Side-chain swaps in a nanobody against an Enterobacter kobei DUF4354 protein

The target was a DUF4354 family protein from Enterobacter kobei: MFYKIIMFVYAALIFPTFASQVDDIAVFAFENSIGSISDNRNEAYVKSFNVTITNLSNEKVDLKGLCLKAFSPDKQSFVLHEADEILLTGSLKGNESLDGQATFVSKNSDVHNASMLKISKSC

The starting nanobody, numbered sequentially rather than by an antibody scheme, was: QVQLVESGGGLVQAGGSLRLSCAASGRTSSIKRMGWFRQAPGKERDIVAAIFWRDGSTYYADSVKGRFTISRDNAKNTVYLQMNSLKPEDTAVYYCNALVPTGRRYVFDGSWGQGTQVTVSS

The predicted pose of the binder on its target:
Amino acid sequence: MFYKIIMFVYAALIFPTFASQVDDIAVFAFENSIGSISDNRNEAYVKSFNVTITNLSNEKVDLKGLCLKAFSPDKQSFVLHEADEILLTGSLKGNESLDGQATFVSKNSDVHNASMLKISKSC
Amino acid sequence: QVQLVESGGGLVQAGGSLRLSCAASGRTSSIKRMGWFRQAPGKERDIVAAIFWRDGSTYYADSVKGRFTISRDNAKNTVYLQMNSLKPEDTAVYYCNALVPTGRRYVFDGSWGQGTQVTVSS
Repeated sequence: MFYKIIMFVYAALIFPTFASQVDDIAVFAFENSIGSISDNRNEAYVKSFNVTITNLSNEKVDLKGLCLKAFSPDKQSFVLHEADEILLTGSLKGNESLDGQATFVSKNSDVHNASMLKISKSC
Repeated sequence: QVQLVESGGGLVQAGGSLRLSCAASGRTSSIKRMGWFRQAPGKERDIVAAIFWRDGSTYYADSVKGRFTISRDNAKNTVYLQMNSLKPEDTAVYYCNALVPTGRRYVFDGSWGQGTQVTVSS
């Protein structure tokens, strides 16, 4: 009876190896374009990036449930406006990278200062 | 499946120049992009410059524009980073990276070199 419980505990110990995957995900942002969207009363500013997400570990990583965030040098963060689906739901084997485009938005032009992207568990 | 060897790092005074080299070997015929990245102590690895294989277009981080030049030797599968007007802020380990298609759309095998130290003294 306890041997079966030990076997399930041993299988559960295999699962914890995936828990450190966020720290091993590097995001490289290649500035693509800046712009604005306006109507009669509102203005929004956008910045888009060609994005490379890299799995630096040997373990498979699933991007589903993680969040792509953009930051300026002063640590201000920006809201994701849109992104290629693979950046949001893709998976990476060890040492794989994926490419896509992502666009971020702000009410003022502060998003034009965005220069760094990160993957985060906190949405 | 692509192996990368960096060379050319060292100690240089501010205002000086260095030329980094990255030789690619193995399955190099399908490289999509090569680039230079750097990591200073206590900071995350960040892009410096990249060159795209198909059209030869280049990218530079704002902090290095006008001072650094990425180029490639088509015959040797080698990229270079010419670094001029070096500043103490350029001190970092410089890494070469190459991306090769996997057959899955938008997914690439990535290779990194071991890194080469660049130290710029004031």

All structures and changes in binding described here were computed, not measured.

Trial 1 made R33L/Y59K, in CDR1 and CDR2, and predicted binding stayed about level with the start. Binder R33 had rested on target F30 and hydrogen bonded to target T52, whereas leucine found no lasting partner. Binder Y59 had also leaned on F30, but the nanobody now docked differently, with the lysine against target L56. The new arrangement may have offset the lost contacts. The starting design was kept.

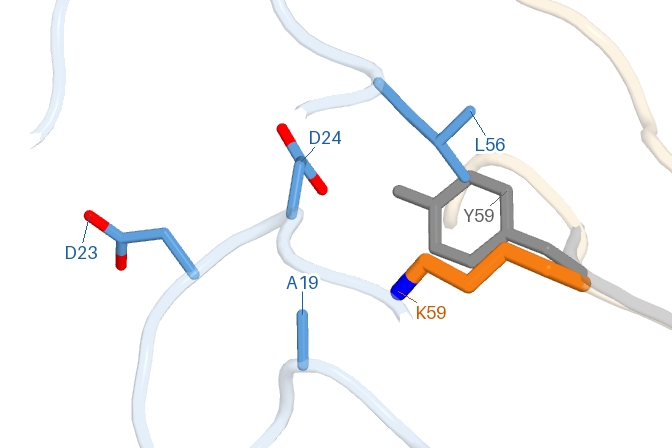
Y59K near target A19, D23, D24 and L56, with the old binder laid onto the new pose, the old side chain gray, the new one orange and target residues blue. Only one of the repeated predictions is pictured each time, with dashes for its possible hydrogen bonds; the discussion ignores those that don't recur across predictions.

Trial 2 tried T58I/Y106G, in CDR2 and CDR3, and was predicted to bind better than the start. Binder position 58, previously unengaged, gained a backbone hydrogen bond to target T17. Glycine at 106 kept the tyrosine's main-chain bond to target D99, which evidently needed no ring. The nanobody shifted, moving its R33 hydrogen bond from target T52 to T54 and its F37 from target F28 to L56. Neither swap could be credited alone, and both were carried forward.

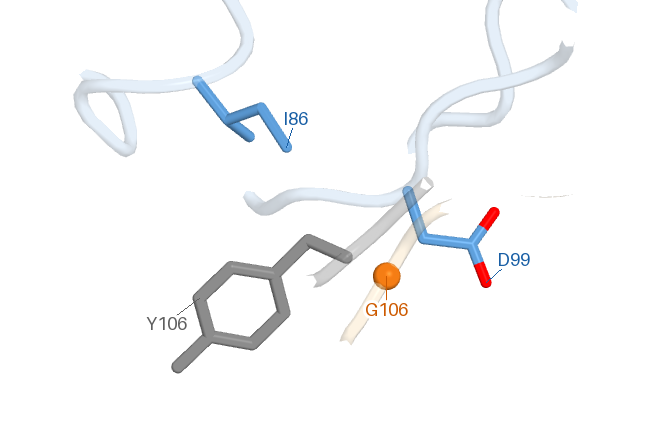
Y106G beside target I86 and D99.

With I58N/F108Q in trial 3, binding was expected to decrease relative to the best design so far. The asparagine lost the backbone bond to target T17. In CDR3, F108 had paired its backbone with target S97 and lain against target D99. Glutamine kept that pairing, touched S97 and hydrogen bonded to D99, but the pose moved, and the added polar contact apparently did not cover the losses. Both swaps were dropped.

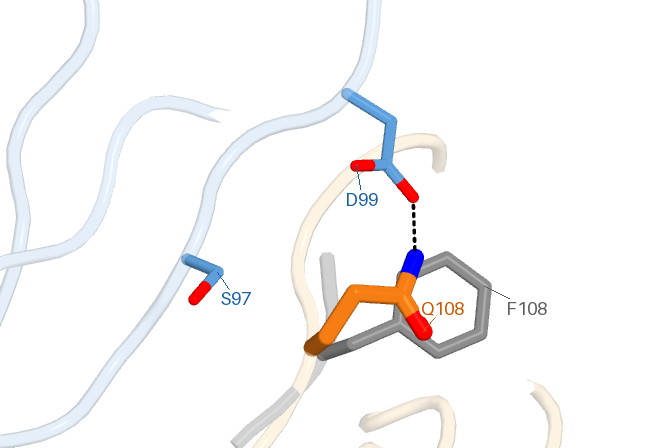
F108Q with target S97 and D99, the old binder laid onto the new pose.

Trial 4 introduced Y59W/F108T, which greatly weakened the modelled interface. Binder Y59 had been nestled among target T17, F18, A19 and F28. The variant could not be placed reliably, so its contacts were unknown. Tryptophan may have been too bulky for that site, or threonine too small to replace the ring against target D99. Neither was kept.

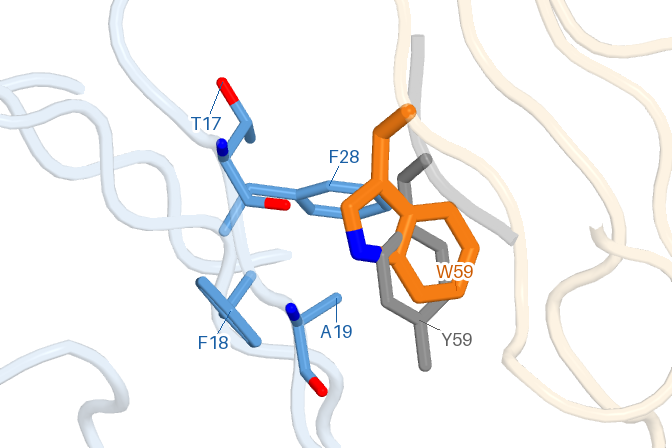
Y59W among target T17, F18, A19 and F28.

Trial 5 set V107E/F108H against the best design so far, and the prediction was far worse, with no trustworthy docking. In CDR3, V107 had sat against target E96 and L98. A glutamate there would put negative charge beside an acid and a hydrophobic side chain, a plausible penalty, although the loss of binder F108 could also have been responsible. The pair was discarded.

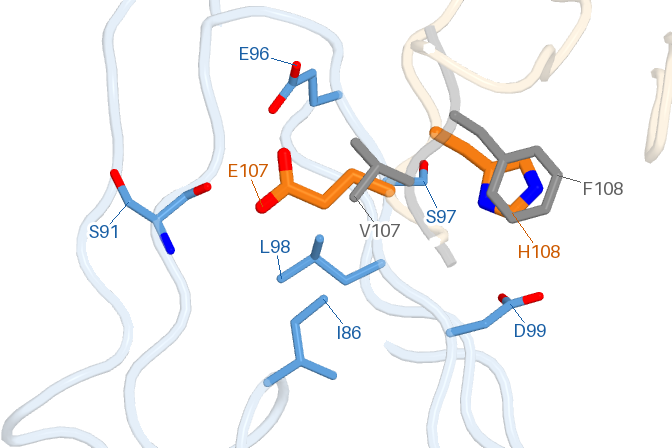
V107E/F108H laid onto the earlier design's pose, near target E96, S97, L98 and D99.

Once R33F/S57T was made in trial 6, expected binding fell sharply, and these swaps were also set aside. Binder R33 had touched target F28 and hydrogen bonded to target T54, while S57 in CDR2 had met target F30. Phenylalanine cannot make that side-chain bond, and threonine's extra methyl might have crowded F30, but without a dependable structure both explanations remained guesses.

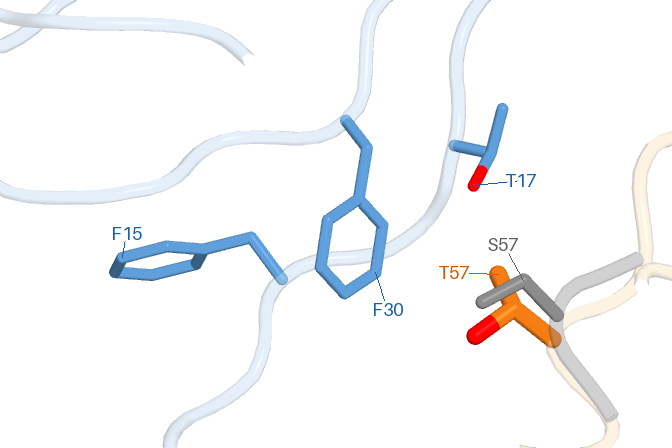
S57T near target F15, T17 and F30.

Trial 7 tested F108Q alone, and the computed interface became much weaker, with no convincing binding mode. This isolated position 108 and suggested that the phenyl ring helped hold CDR3 along target S97 and D99, consistent with the losses in the threonine and histidine variants. The contacts did not explain why the same swap had cost less alongside I58N. The binder retained F108.

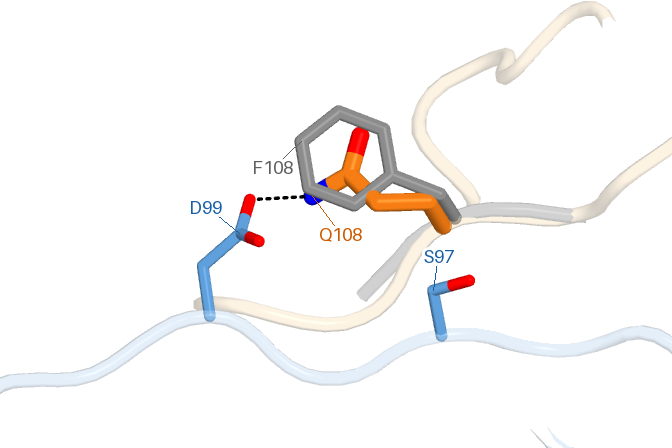
F108Q beside target S97 and D99.

Trial 8, I58L/V107L, came out far worse in the prediction than the best design so far and was rejected. Binder I58 had bonded to the backbone of target T17, and V107 had contacted target E96 and L98, but the variant had no reliable placement. Both swaps look conservative, yet each removes a beta-branched side chain, a type that favors an extended backbone. That or the altered shape may have mattered at either site.

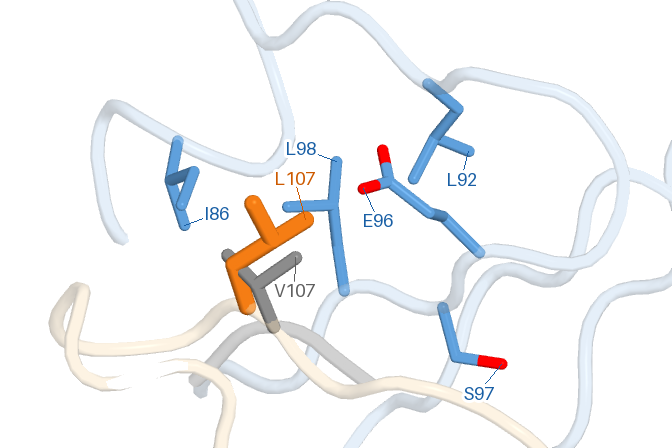
V107L near target I86, L92, E96 and L98.

With L99I at the base of CDR3 in trial 9, binding was expected to increase. The leucine had rested on target S97, while isoleucine only grazed target T52 and S97, so direct contacts did not account for the gain. Beta branching may have steadied the start of the loop. L99I joined the best design so far.

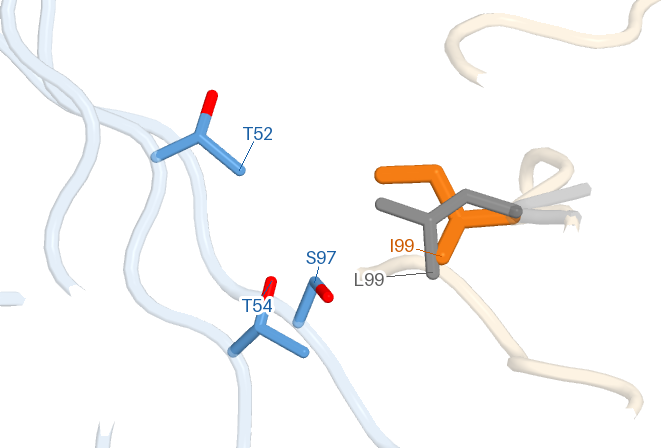
Binder L99I near target T52, T54 and S97.

Trial 10 put G110K into CDR3 and severely weakened the predicted interface. The glycine had formed a main-chain hydrogen bond with target N95, and the lysine variant gave no credible complex. A side chain at this position may have lacked room, or the loop may have needed backbone angles that glycine adopts most easily. Glycine stayed.

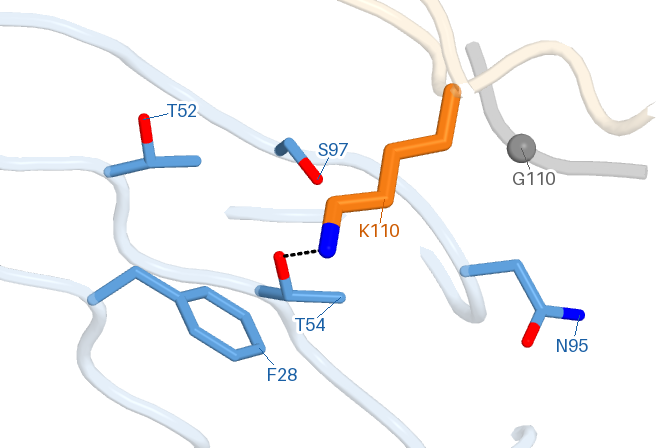
G110K with target F28, T52, T54, N95 and S97.

Trial 11 compared R105K/G110T, both in CDR3, with the best design so far, and computed binding was much poorer. Binder position 105 only brushed target I86 with either residue. Threonine kept the backbone bond to target N95 and added hydrogen bonds to N95 and S97. However, the nanobody shifted, and despite some new contacts elsewhere, its R33 let go of target T54 and its F37 left target L56. Accommodating the threonine may have cost more than its bonds returned. Neither swap was retained.

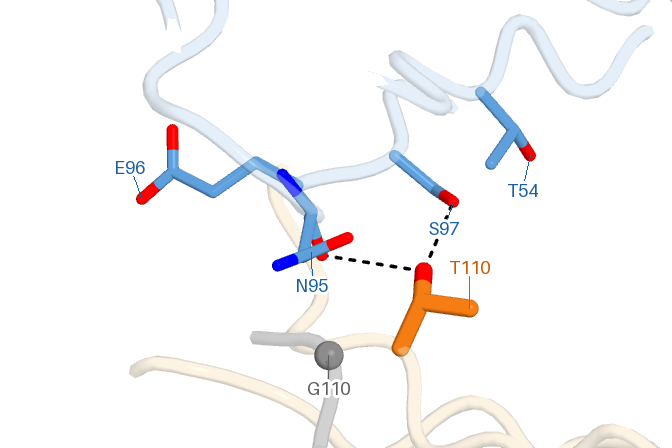
G110T beside target T54, N95, E96 and S97.

After D55Y/G110Q in trial 12, binding was expected to drop steeply, and no clear docking emerged. D55 in CDR2 had made no persistent target contact, whereas G110 had held the backbone of target N95. The tyrosine's effect could not be separated out, but the result fitted a preference for glycine at binder position 110. The best design so far was unchanged.

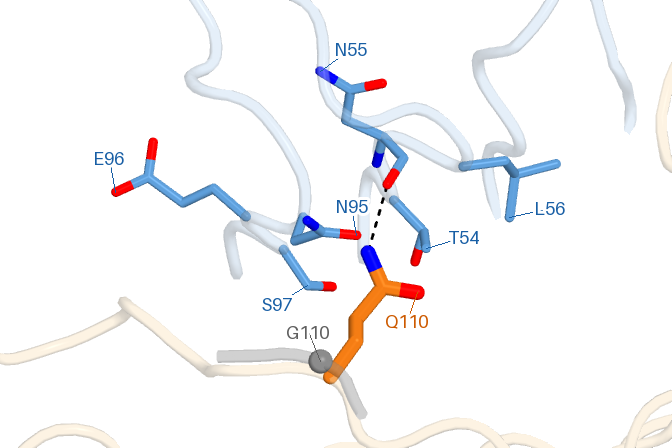
G110Q near target T54, L56, N95 and S97.

Trial 13 made F52K in CDR2, which strengthened the modelled interface. The phenylalanine had touched both target F28 and F30, and lysine kept only F30, presumably through its aliphatic stem. As the pose adjusted, binder R33 gave up target T54, settled against target F30 and T52, and hydrogen bonded to the latter. Binder K32 lost a salt bridge to target D99. Removing a rigid ring may have let the neighboring residues seat better, and F52K was carried forward.

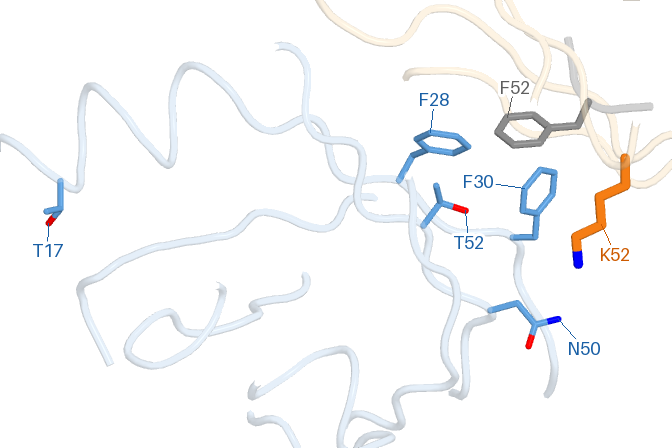
Binder F52K near target F28, F30, N50 and T52.

Trial 14, K32Y/R33H in CDR1, gave a better prediction than the best design so far. Binder K32 had by then no stable partner, while tyrosine lay against target D99 and hydrogen bonded to it. Histidine preserved the arginine's packing with target F28, F30 and T52, but lost its hydrogen bond to T52 and salt bridge to D99. The two new residues thus seemed to share the arginine's former job. Nearby, binder A50 reached target F30, K52 bonded to target N50, and Y59 met target A29. The swaps were kept as a pair.

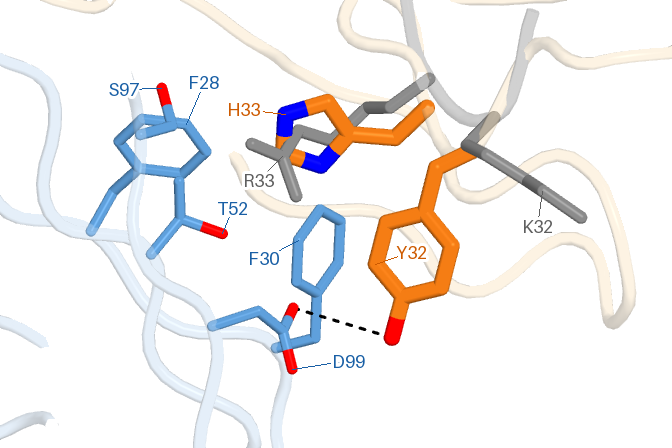
K32Y/R33H with target F28, F30, T52, S97 and D99.

With V107Y/D109S in CDR3 in trial 15, binding was expected to rise. Valine had contacted target E96 and L98, whereas tyrosine spread across the hydrophobic target residues I86, L92 and L98 and hydrogen bonded to the backbone of target S91. Binder D109 had sat near the like charge of target E96, and serine removed that pairing while only skimming target N95. Fuller packing, reduced repulsion or both could have explained the gain, which came despite binder K52 losing its bond to target N50. Both swaps were kept.

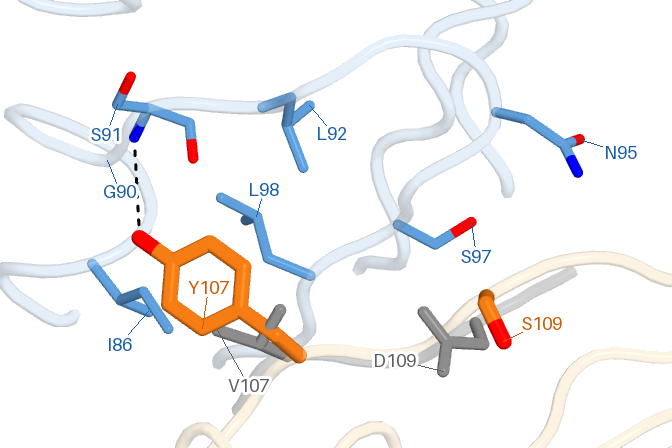
V107Y/D109S near target I86, S91, L92, N95 and L98.

The best design overall carried K32Y/R33H/F52K/T58I/L99I/Y106G/V107Y/D109S. It had a confidently modelled interface and was predicted to bind far better than the start: QVQLVESGGGLVQAGGSLRLSCAASGRTSSIYHMGWFRQAPGKERDIVAAIKWRDGSIYYADSVKGRFTISRDNAKNTVYLQMNSLKPEDTAVYYCNAIVPTGRRGYFSGSWGQGTQVTVSS

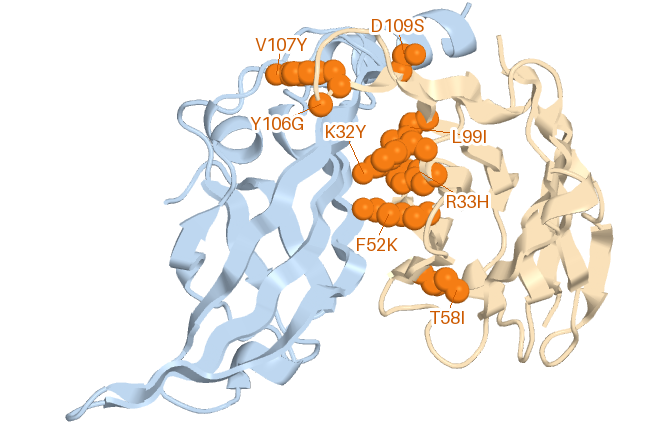
The whole final complex, with the target pale blue, the binder pale orange and side chains that differ from the start as orange spheres.

The predictions favored a binder whose CDR3 ran along a target strand, with G106, F108 and G110 making backbone bonds to target D99, S97 and N95. Around that pairing, they preferred phenylalanine at binder position 108, glycine at 110 and isoleucine over leucine at 99. They also favored a tyrosine at 107, covering target I86, L92 and L98, together with a small neutral residue at 109.

The other main anchor was the target's aromatic pair, F28 and F30, covered by binder H33, A50, K52 and Y59 with help from framework F37 and I47. Here the predictions preferred flexible lysine to phenylalanine at binder position 52, and histidine at 33 combined with a tyrosine at 32 that reached target D99. Binder F37, R45 and W112 gathered around target L56, and binder R104 formed a salt bridge with target E96.

The predictions argued against polar replacements for binder F108 and against every side chain tried at 110. Less directly, since those swaps came in pairs, they disfavored acidic residues near target E96. Extra hydrogen bonds at a swapped residue were no guarantee of better predicted binding when the rest of the interface moved.